# Tuning a minibinder against a Mimiviridae NadR/Ttd14 protein

The target is a NadR/Ttd14 AAA domain-containing protein from Mimiviridae. Its binding site is mostly helical, with leucine, isoleucine and tyrosine side chains lying among charged and polar ones.

Target sequence: MKTYVINIIGQPGSGKTCLAALLFAHLKMKGYVVEYASEYAKTLIWQEKFDELNNQYHVTNSQYKLFKSMIGKVEFIITDGPVIHGLYYNRYNRDNVSDIFKTNEFILQCFSEFNNINIFLERGDFKYEQAGRQQTESEANLVGIILKKLLNDYGIDYKIFKLDGTDTSAVVEYIESIKNAN

Starting minibinder, 73 residues long: SIPKILDEIEIEILLQGIKVMDESDPELGAEMIKIALEDIGIANSDFRKVAAKSSPELSEAIEARDYIKELFQ

Folding the sequences together gives this model.
Amino acid sequence: MKTYVINIIGQPGSGKTCLAALLFAHLKMKGYVVEYASEYAKTLIWQEKFDELNNQYHVTNSQYKLFKSMIGKVEFIITDGPVIHGLYYNRYNRDNVSDIFKTNEFILQCFSEFNNINIFLERGDFKYEQAGRQQTESEANLVGIILKKLLNDYGIDYKIFKLDGTDTSAVVEYIESIKNAN
Amino acid sequence: SIPKILDEIEIEILLQGIKVMDESDPELGAEMIKIALEDIGIANSDFRKVAAKSSPELSEAIEARDYIKELFQ
């Protein structure tokens, strides 16, 4: 069974987890064999394991192993924790202790092992919710722009979407177009 | 030969970095700009010159703020 990793890429507060949940439900209802892979870094934050969080090599390796455990067993892995987000955190997390160059190469190597479908989720026309977030809206927007530059610099293709309520039909059509062409 | 000209995304990153300095956290915004410049391949001391050649908007934003001119002299 050929497995695609659906990477939901975007700034904090763009709605990545919401899109992941909606896609999981909608693809499953269409009869696809799908699984959701949660963002490992978020688990570390809730567990207050900041020493582990601040080792981007470790974070990437853990996320990679989760995806690898599902390859060949499902048609789609849906994630709001794509390994490619590590390109940003490896460089821009001031507390990161991993070797920047070695970890960057490791992130790219892990990413290249999968059949990736890359969705860049831009924040829609809703107001930024500050509650429960460390970052301001301007900080989150800067993250989003830097993510696009990093993807472009490494020649990683992606398609831009915005959430508009619960309608995932455009995203599902894009996913299906890639699966059917391959 | 011809000095580096910033592309649209590079200009947007640097403008948004200045916005972070103004609206959120001056130290964080400055650090993110310095990292972005390094990744682009521009020395901190060249920031103002490259901005002036690349974007009137970016150059104007930098030159209006003495603290930025000091940080990137």

All structures and binding outcomes described here are computed, not measured. The starting design meets the target with its first two helices. Each mutant is made from, and compared with, the running best, which at first is the starting design.

## 1. Glu23 to Met

Q: What happens when binder Glu23, in helix 1, becomes Met?

A: The mutant is a poorer predicted binder. Glu23 only grazes target Ser138, and Met merely brushes that residue and the target's Gln134 and Gln135. Binder Ile40 also loses contact with target Lys149. A hydrophobic side chain probably finds too little shelter here to justify replacing a charged one.

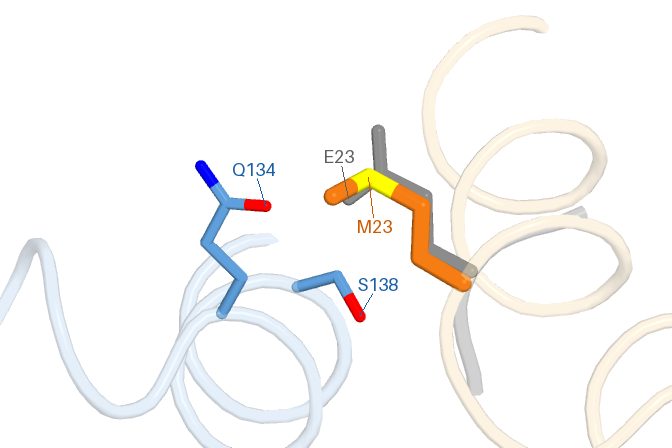
Glu23 to Met, with the old side chain in gray, the new one in orange, and target Gln134 and Ser138 in blue. Dashes in these pictures mark polar contacts in a single prediction; only those that persist from model to model count as bonds in the text.

## 2. Ile11 to Val and Ser54 to Asp

Q: How does the binder fare with Ile11 to Val in helix 1 and Ser54 to Asp in helix 3?

A: By the model, it is far less likely to bind. Neither original residue keeps steady contact with the target, and the mutant cannot be placed reliably on it. Contacts therefore do not explain the drop, and neither substitution can be singled out.

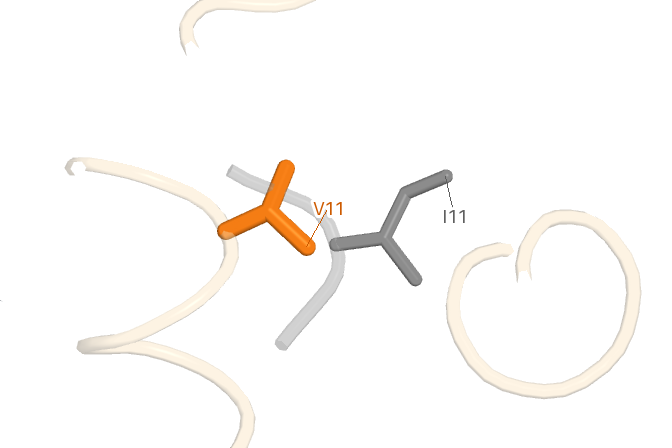
Ile11 to Val, with the mutant laid onto the earlier design's pose.

## 3. Ile9 to Trp

Q: What follows from Ile9 to Trp in the binder's first helix?

A: A much poorer predicted binder results. Ile9 rests against target Lys149, while Trp reaches both Lys148 and Lys149. However, binder Gln16 loses its contact with target Asn141, and binder Ile40 parts from Lys149. The bulky ring may shift how the binder sits.

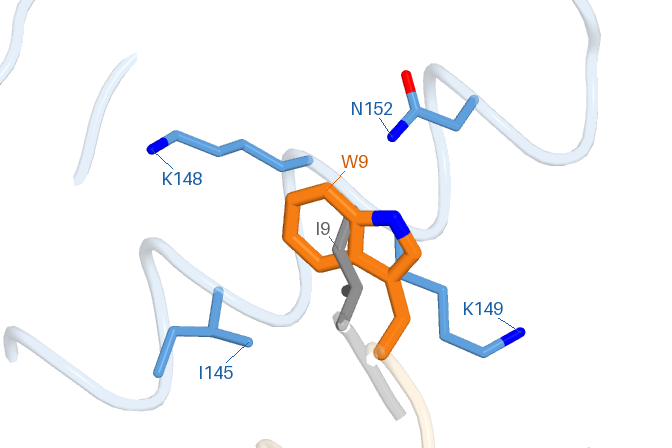
Ile9 to Trp beside target Ile145, Lys148, Lys149 and Asn152.

## 4. Leu28 to Lys and Ala36 to Val

Q: What do Leu28 to Lys and Ala36 to Val, both in binder helix 2, do together?

A: They make a far better predicted binder, which becomes the running best. Leu28 lies against target Glu139, a hydrocarbon beside a negative charge. Lys keeps that contact and adds a salt bridge. Ala36 hardly reaches target Tyr92, whereas the larger Val settles against it.

Both charge pairing and fuller packing plausibly help, but their shares cannot be separated. Binder Ile40 again loses target Lys149, so that contact appears dispensable.

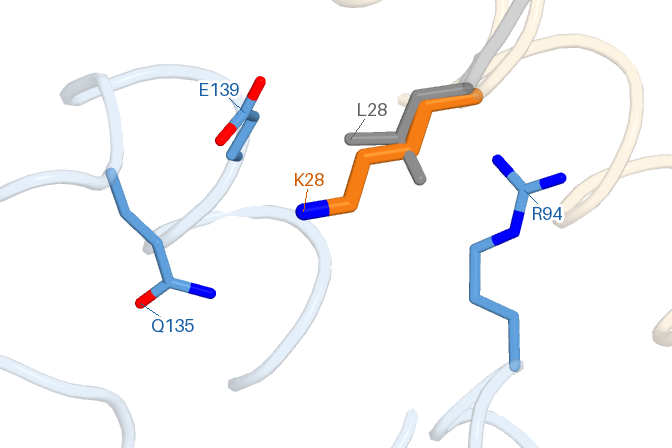
Leu28 to Lys with target Arg94, Gln135 and Glu139.

## 5. Gly17 to Leu and Glu31 to Trp

Q: With Lys28 and Val36 carried forward, how does the binder respond to Gly17 to Leu in helix 1 and Glu31 to Trp in helix 2?

A: It becomes less likely to bind, by the model. Leu17 presses on target Leu142, which Gly scarcely meets. Trp31 lies against target Tyr92 and Arg94, where Glu only skims Arg94 in the running best.

Meanwhile, binder Gln16 loses its hydrogen bond to the backbone of target Ser138 and its contacts with Asn141 and Leu142. The added bulk may dislodge this well-placed residue, though either substitution could be responsible.

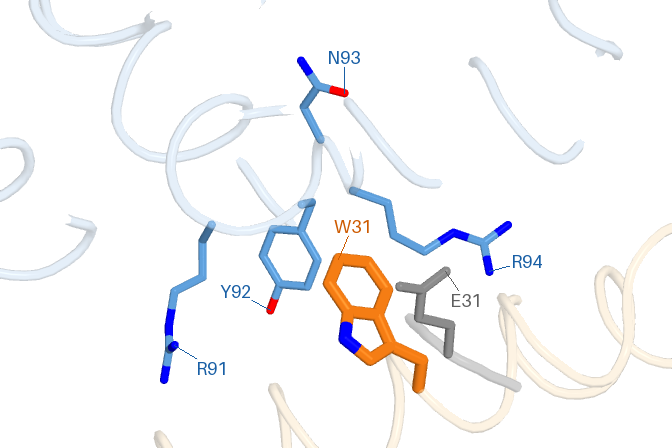
Glu31 to Trp near target Arg91, Tyr92, Asn93 and Arg94.

## 6. Glu10 to Ala and Glu12 to Asp

Q: What is the effect of Glu10 to Ala with Glu12 to Asp in binder helix 1?

A: The pair gives a poorer predicted binder. Glu10 leans on target Lys149 and forms a salt bridge with it, and Ala does neither. Asp12 preserves the contact that Glu12 makes with target Ile145. Farther along, binder Ser24 trades target Thr136 for Gln135, and binder Glu23 gains a backbone hydrogen bond to Gln135. Losing the reach and charge of Glu10 is a plausible cause, but it is not tested alone.

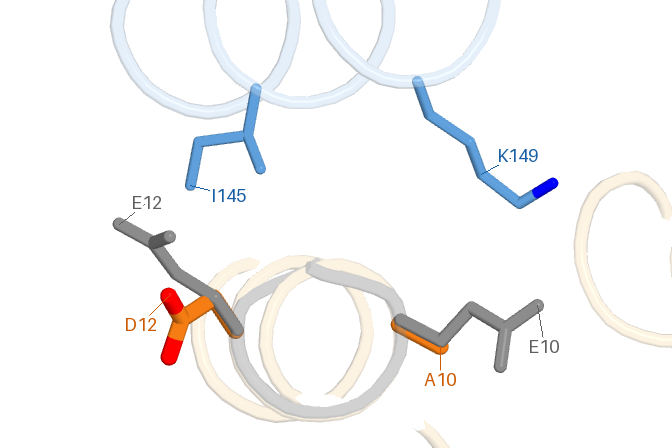
Glu10 to Ala and Glu12 to Asp with target Ile145 and Lys149.

## 7. Met32 to Pro

Q: What happens when binder Met32, in helix 2, becomes Pro?

A: This mutant is more likely to bind, by the model, and takes over as the running best. Met32 touches target Tyr88, Tyr92 and Leu142, and Pro keeps Tyr92 and Leu142. Binder Val36 gains contact with target Lys149, while binder Ser24 no longer rests against target Thr136 and Glu139.

Proline often disrupts helices, and the contacts do not clearly explain the gain. Its compact ring, or a small bend, may let helix 2 sit more comfortably.

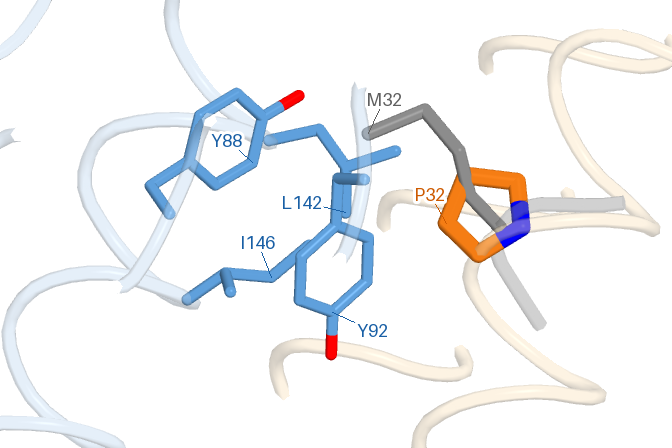
Met32 to Pro among target Tyr88, Tyr92, Leu142 and Ile146.

## 8. Asp25 to Gly and Ile42 to Val

Q: With Pro32 also carried forward, what comes of Asp25 to Gly and Ile42 to Val in the binder's loops?

A: Predicted binding stays about the same, and neither substitution is kept. Neither position holds a steady target contact before or after. Binder Lys28 gains packing against target Glu139, to no evident benefit.

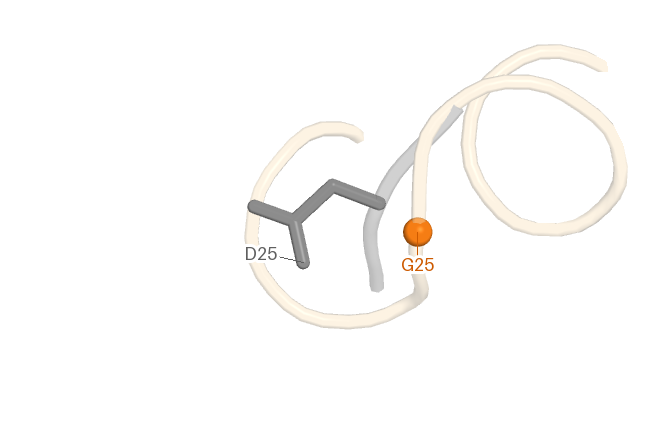
Asp25 to Gly in a binder loop.

## 9. Leu6 to Phe

Q: How does Leu6 to Phe, in the binder's opening loop, turn out?

A: The mutant is about as likely to bind, by the model, so Leu6 stays. Neither side chain steadily engages the target, which may be why the ring matters little. Nearby, binder Ile9 picks up a contact with target Lys148.

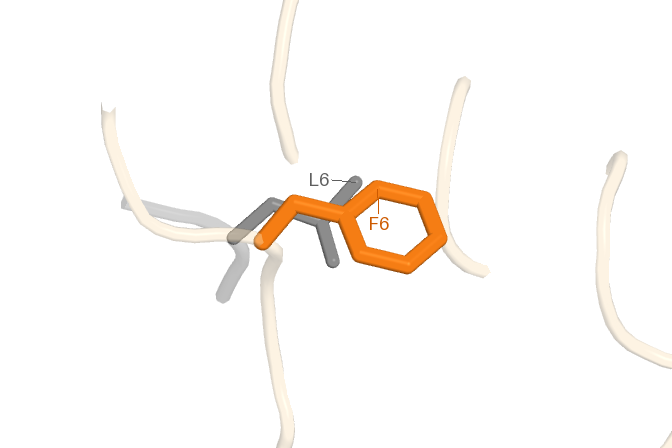
Leu6 to Phe in the binder.

## 10. Asp39 to Tyr

Q: What does Asp39 to Tyr do in binder helix 2?

A: It yields a poorer predicted binder. Asp39 forms a salt bridge with target Arg91. Tyr instead spreads over target Arg91, Lys149, Leu150 and Asp153, and hydrogen-bonds to Asp153. Binder Ile9 gains target Lys148, and binder Val36 moves from target Lys149 to Ile146.

Binder Glu38 also loses its own salt bridge to Arg91. The arginine is thus deprived of both acidic partners, a cost that the broader contact apparently fails to repay.

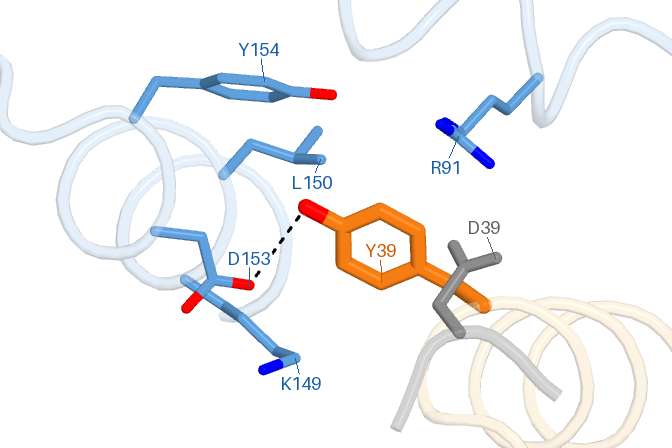
Asp39 to Tyr with target Arg91, Lys149, Leu150, Asp153 and Tyr154.

## 11. Glu23 to Leu

Q: How does the binder fare with Glu23 to Leu in helix 1?

A: By the model, binding is less likely. In the running best, Glu23 makes a backbone hydrogen bond to target Gln135. Leu lies against Gln134 and Gln135 without that bond, and binder Glu10 and Val36 both lose their packing against target Lys149. Taken with the Met mutant, this suggests that hydrophobic side chains suit this polar patch poorly.

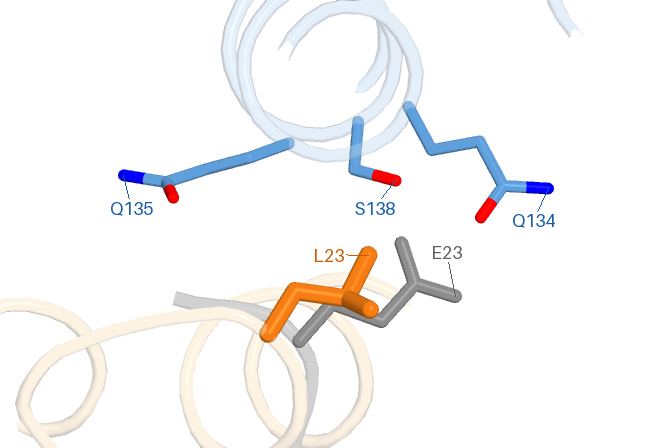
Glu23 to Leu beside target Gln134, Gln135 and Ser138.

## 12. Ser59 to Ala

Q: What follows from Ser59 to Ala in binder helix 4?

A: The result is a comparable predicted binder, and the running best stands. Neither residue has a lasting contact with the target, and the hydroxyl seems to matter little.

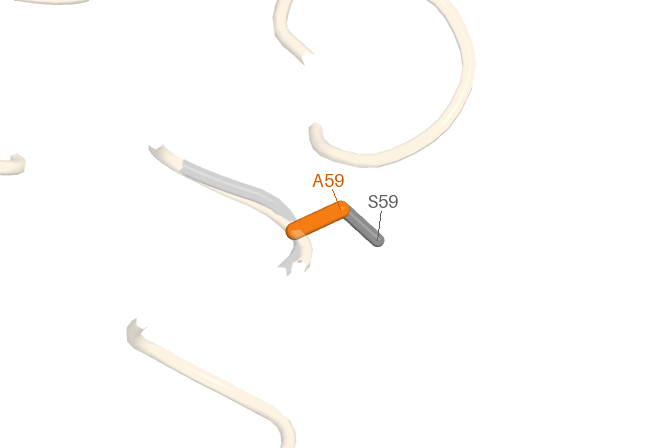
Ser59 to Ala in the binder's fourth helix.

## 13. Ile2 to Pro

Q: What happens when binder Ile2, in the opening loop, becomes Pro?

A: The modelled chance of binding is essentially unchanged, and Pro2 is not adopted. This position has no steady target contact in either form, and chain ends often tolerate proline.

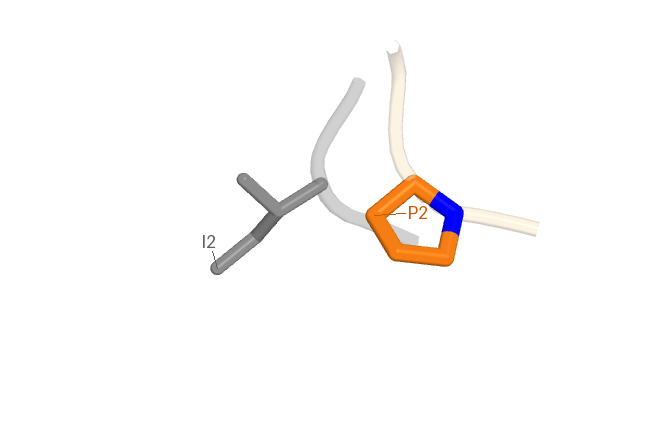
Ile2 to Pro near the binder's amino terminus.

## 14. Ile2 to Pro and Ala61 to Glu

Q: What if that loop substitution, Ile2 to Pro, comes with Ala61 to Glu in binder helix 4?

A: The mutant is a far poorer predicted binder. Neither position steadily touches the target before or after, yet the interface rearranges. Binder Lys28 loses its salt bridge to target Glu139, and binder Pro32 leaves target Tyr92 and Leu142. New contacts join binder Val36 to target Ile146 and binder Ile40 to target Lys149, and binder Asp39 hydrogen-bonds to Tyr92.

Since Pro2 alone changes little, suspicion falls on Glu61, by itself or in combination. A larger, charged side chain may disturb the fold that supports helix 2.

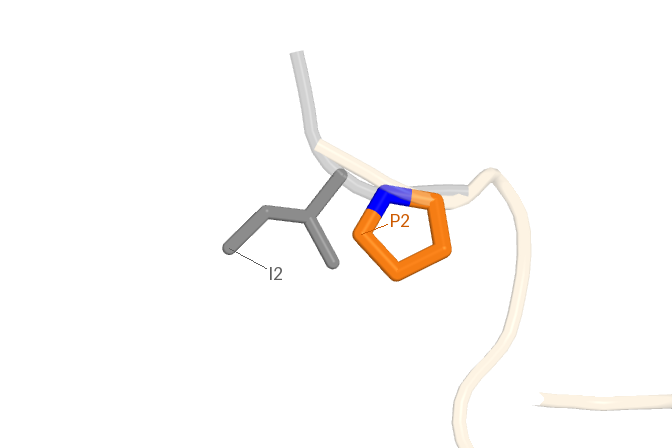
Ile2 to Pro as it appears in the double mutant.

## 15. Asp7 to Ser

Q: What is the effect of Asp7 to Ser in the binder's opening loop?

A: Predicted binding is much the same, and Asp7 remains. Neither residue holds on to the target. Binder Ile9 gains target Lys148, while binder Glu10 loses its salt bridge to target Lys149, which suggests that this bridge alone is not decisive.

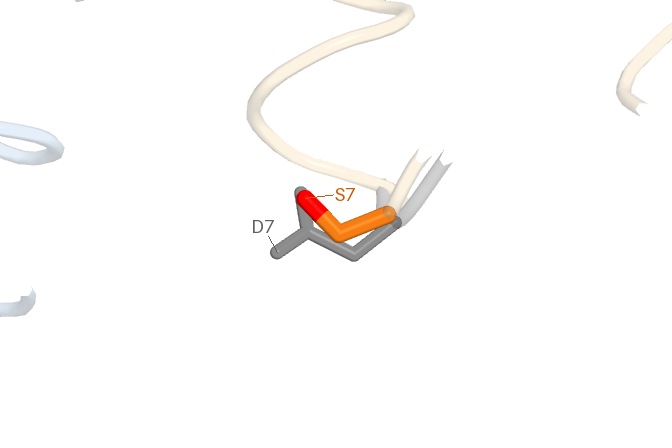
Asp7 to Ser in the binder.

## The overall best and what this target wants

The overall best is mutant 7, which carries Leu28 to Lys, Met32 to Pro and Ala36 to Val. It is a far better predicted binder than the starting design, and its interface is modelled with confidence.

Final sequence: SIPKILDEIEIEILLQGIKVMDESDPEKGAEPIKIVLEDIGIANSDFRKVAAKSSPELSEAIEARDYIKELFQ

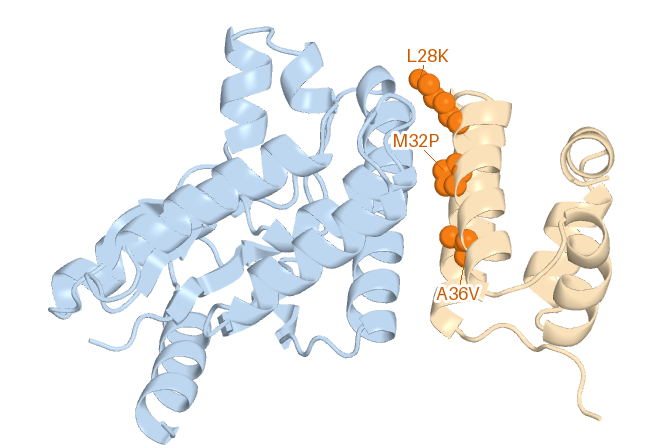
The whole final complex, with the target in pale blue, the binder in pale orange and the side chains that differ from the start as orange spheres.

The predictions favor modestly sized hydrophobic side chains at the centre of the interface. Binder Ile9, Ile13 and Val20 together cover target Leu142, Ile145, Ile146 and Lys149. From helix 2, Pro32 and Ile35 meet target Tyr92, and Val36 meets Lys149. Binder Gln16 adds a hydrogen bond to the backbone of target Ser138. Ile13, Gln16, Val20 and Ile35 are never varied, so their roles are inferred from contacts alone.

Around that centre, the predictions favor complementary charges: binder Lys28 for target Glu139, Glu38 and Asp39 for target Arg91, Glu31 for target Arg94, and Glu10 beside target Lys149. They disfavor Met or Leu at binder position 23, Trp at 9 and Tyr at 39, even though these side chains touch more of the target. They also call for care away from the interface, where several substitutions are neutral but the pairs containing Val11 with Asp54, and Pro2 with Glu61, sharply reduce predicted binding.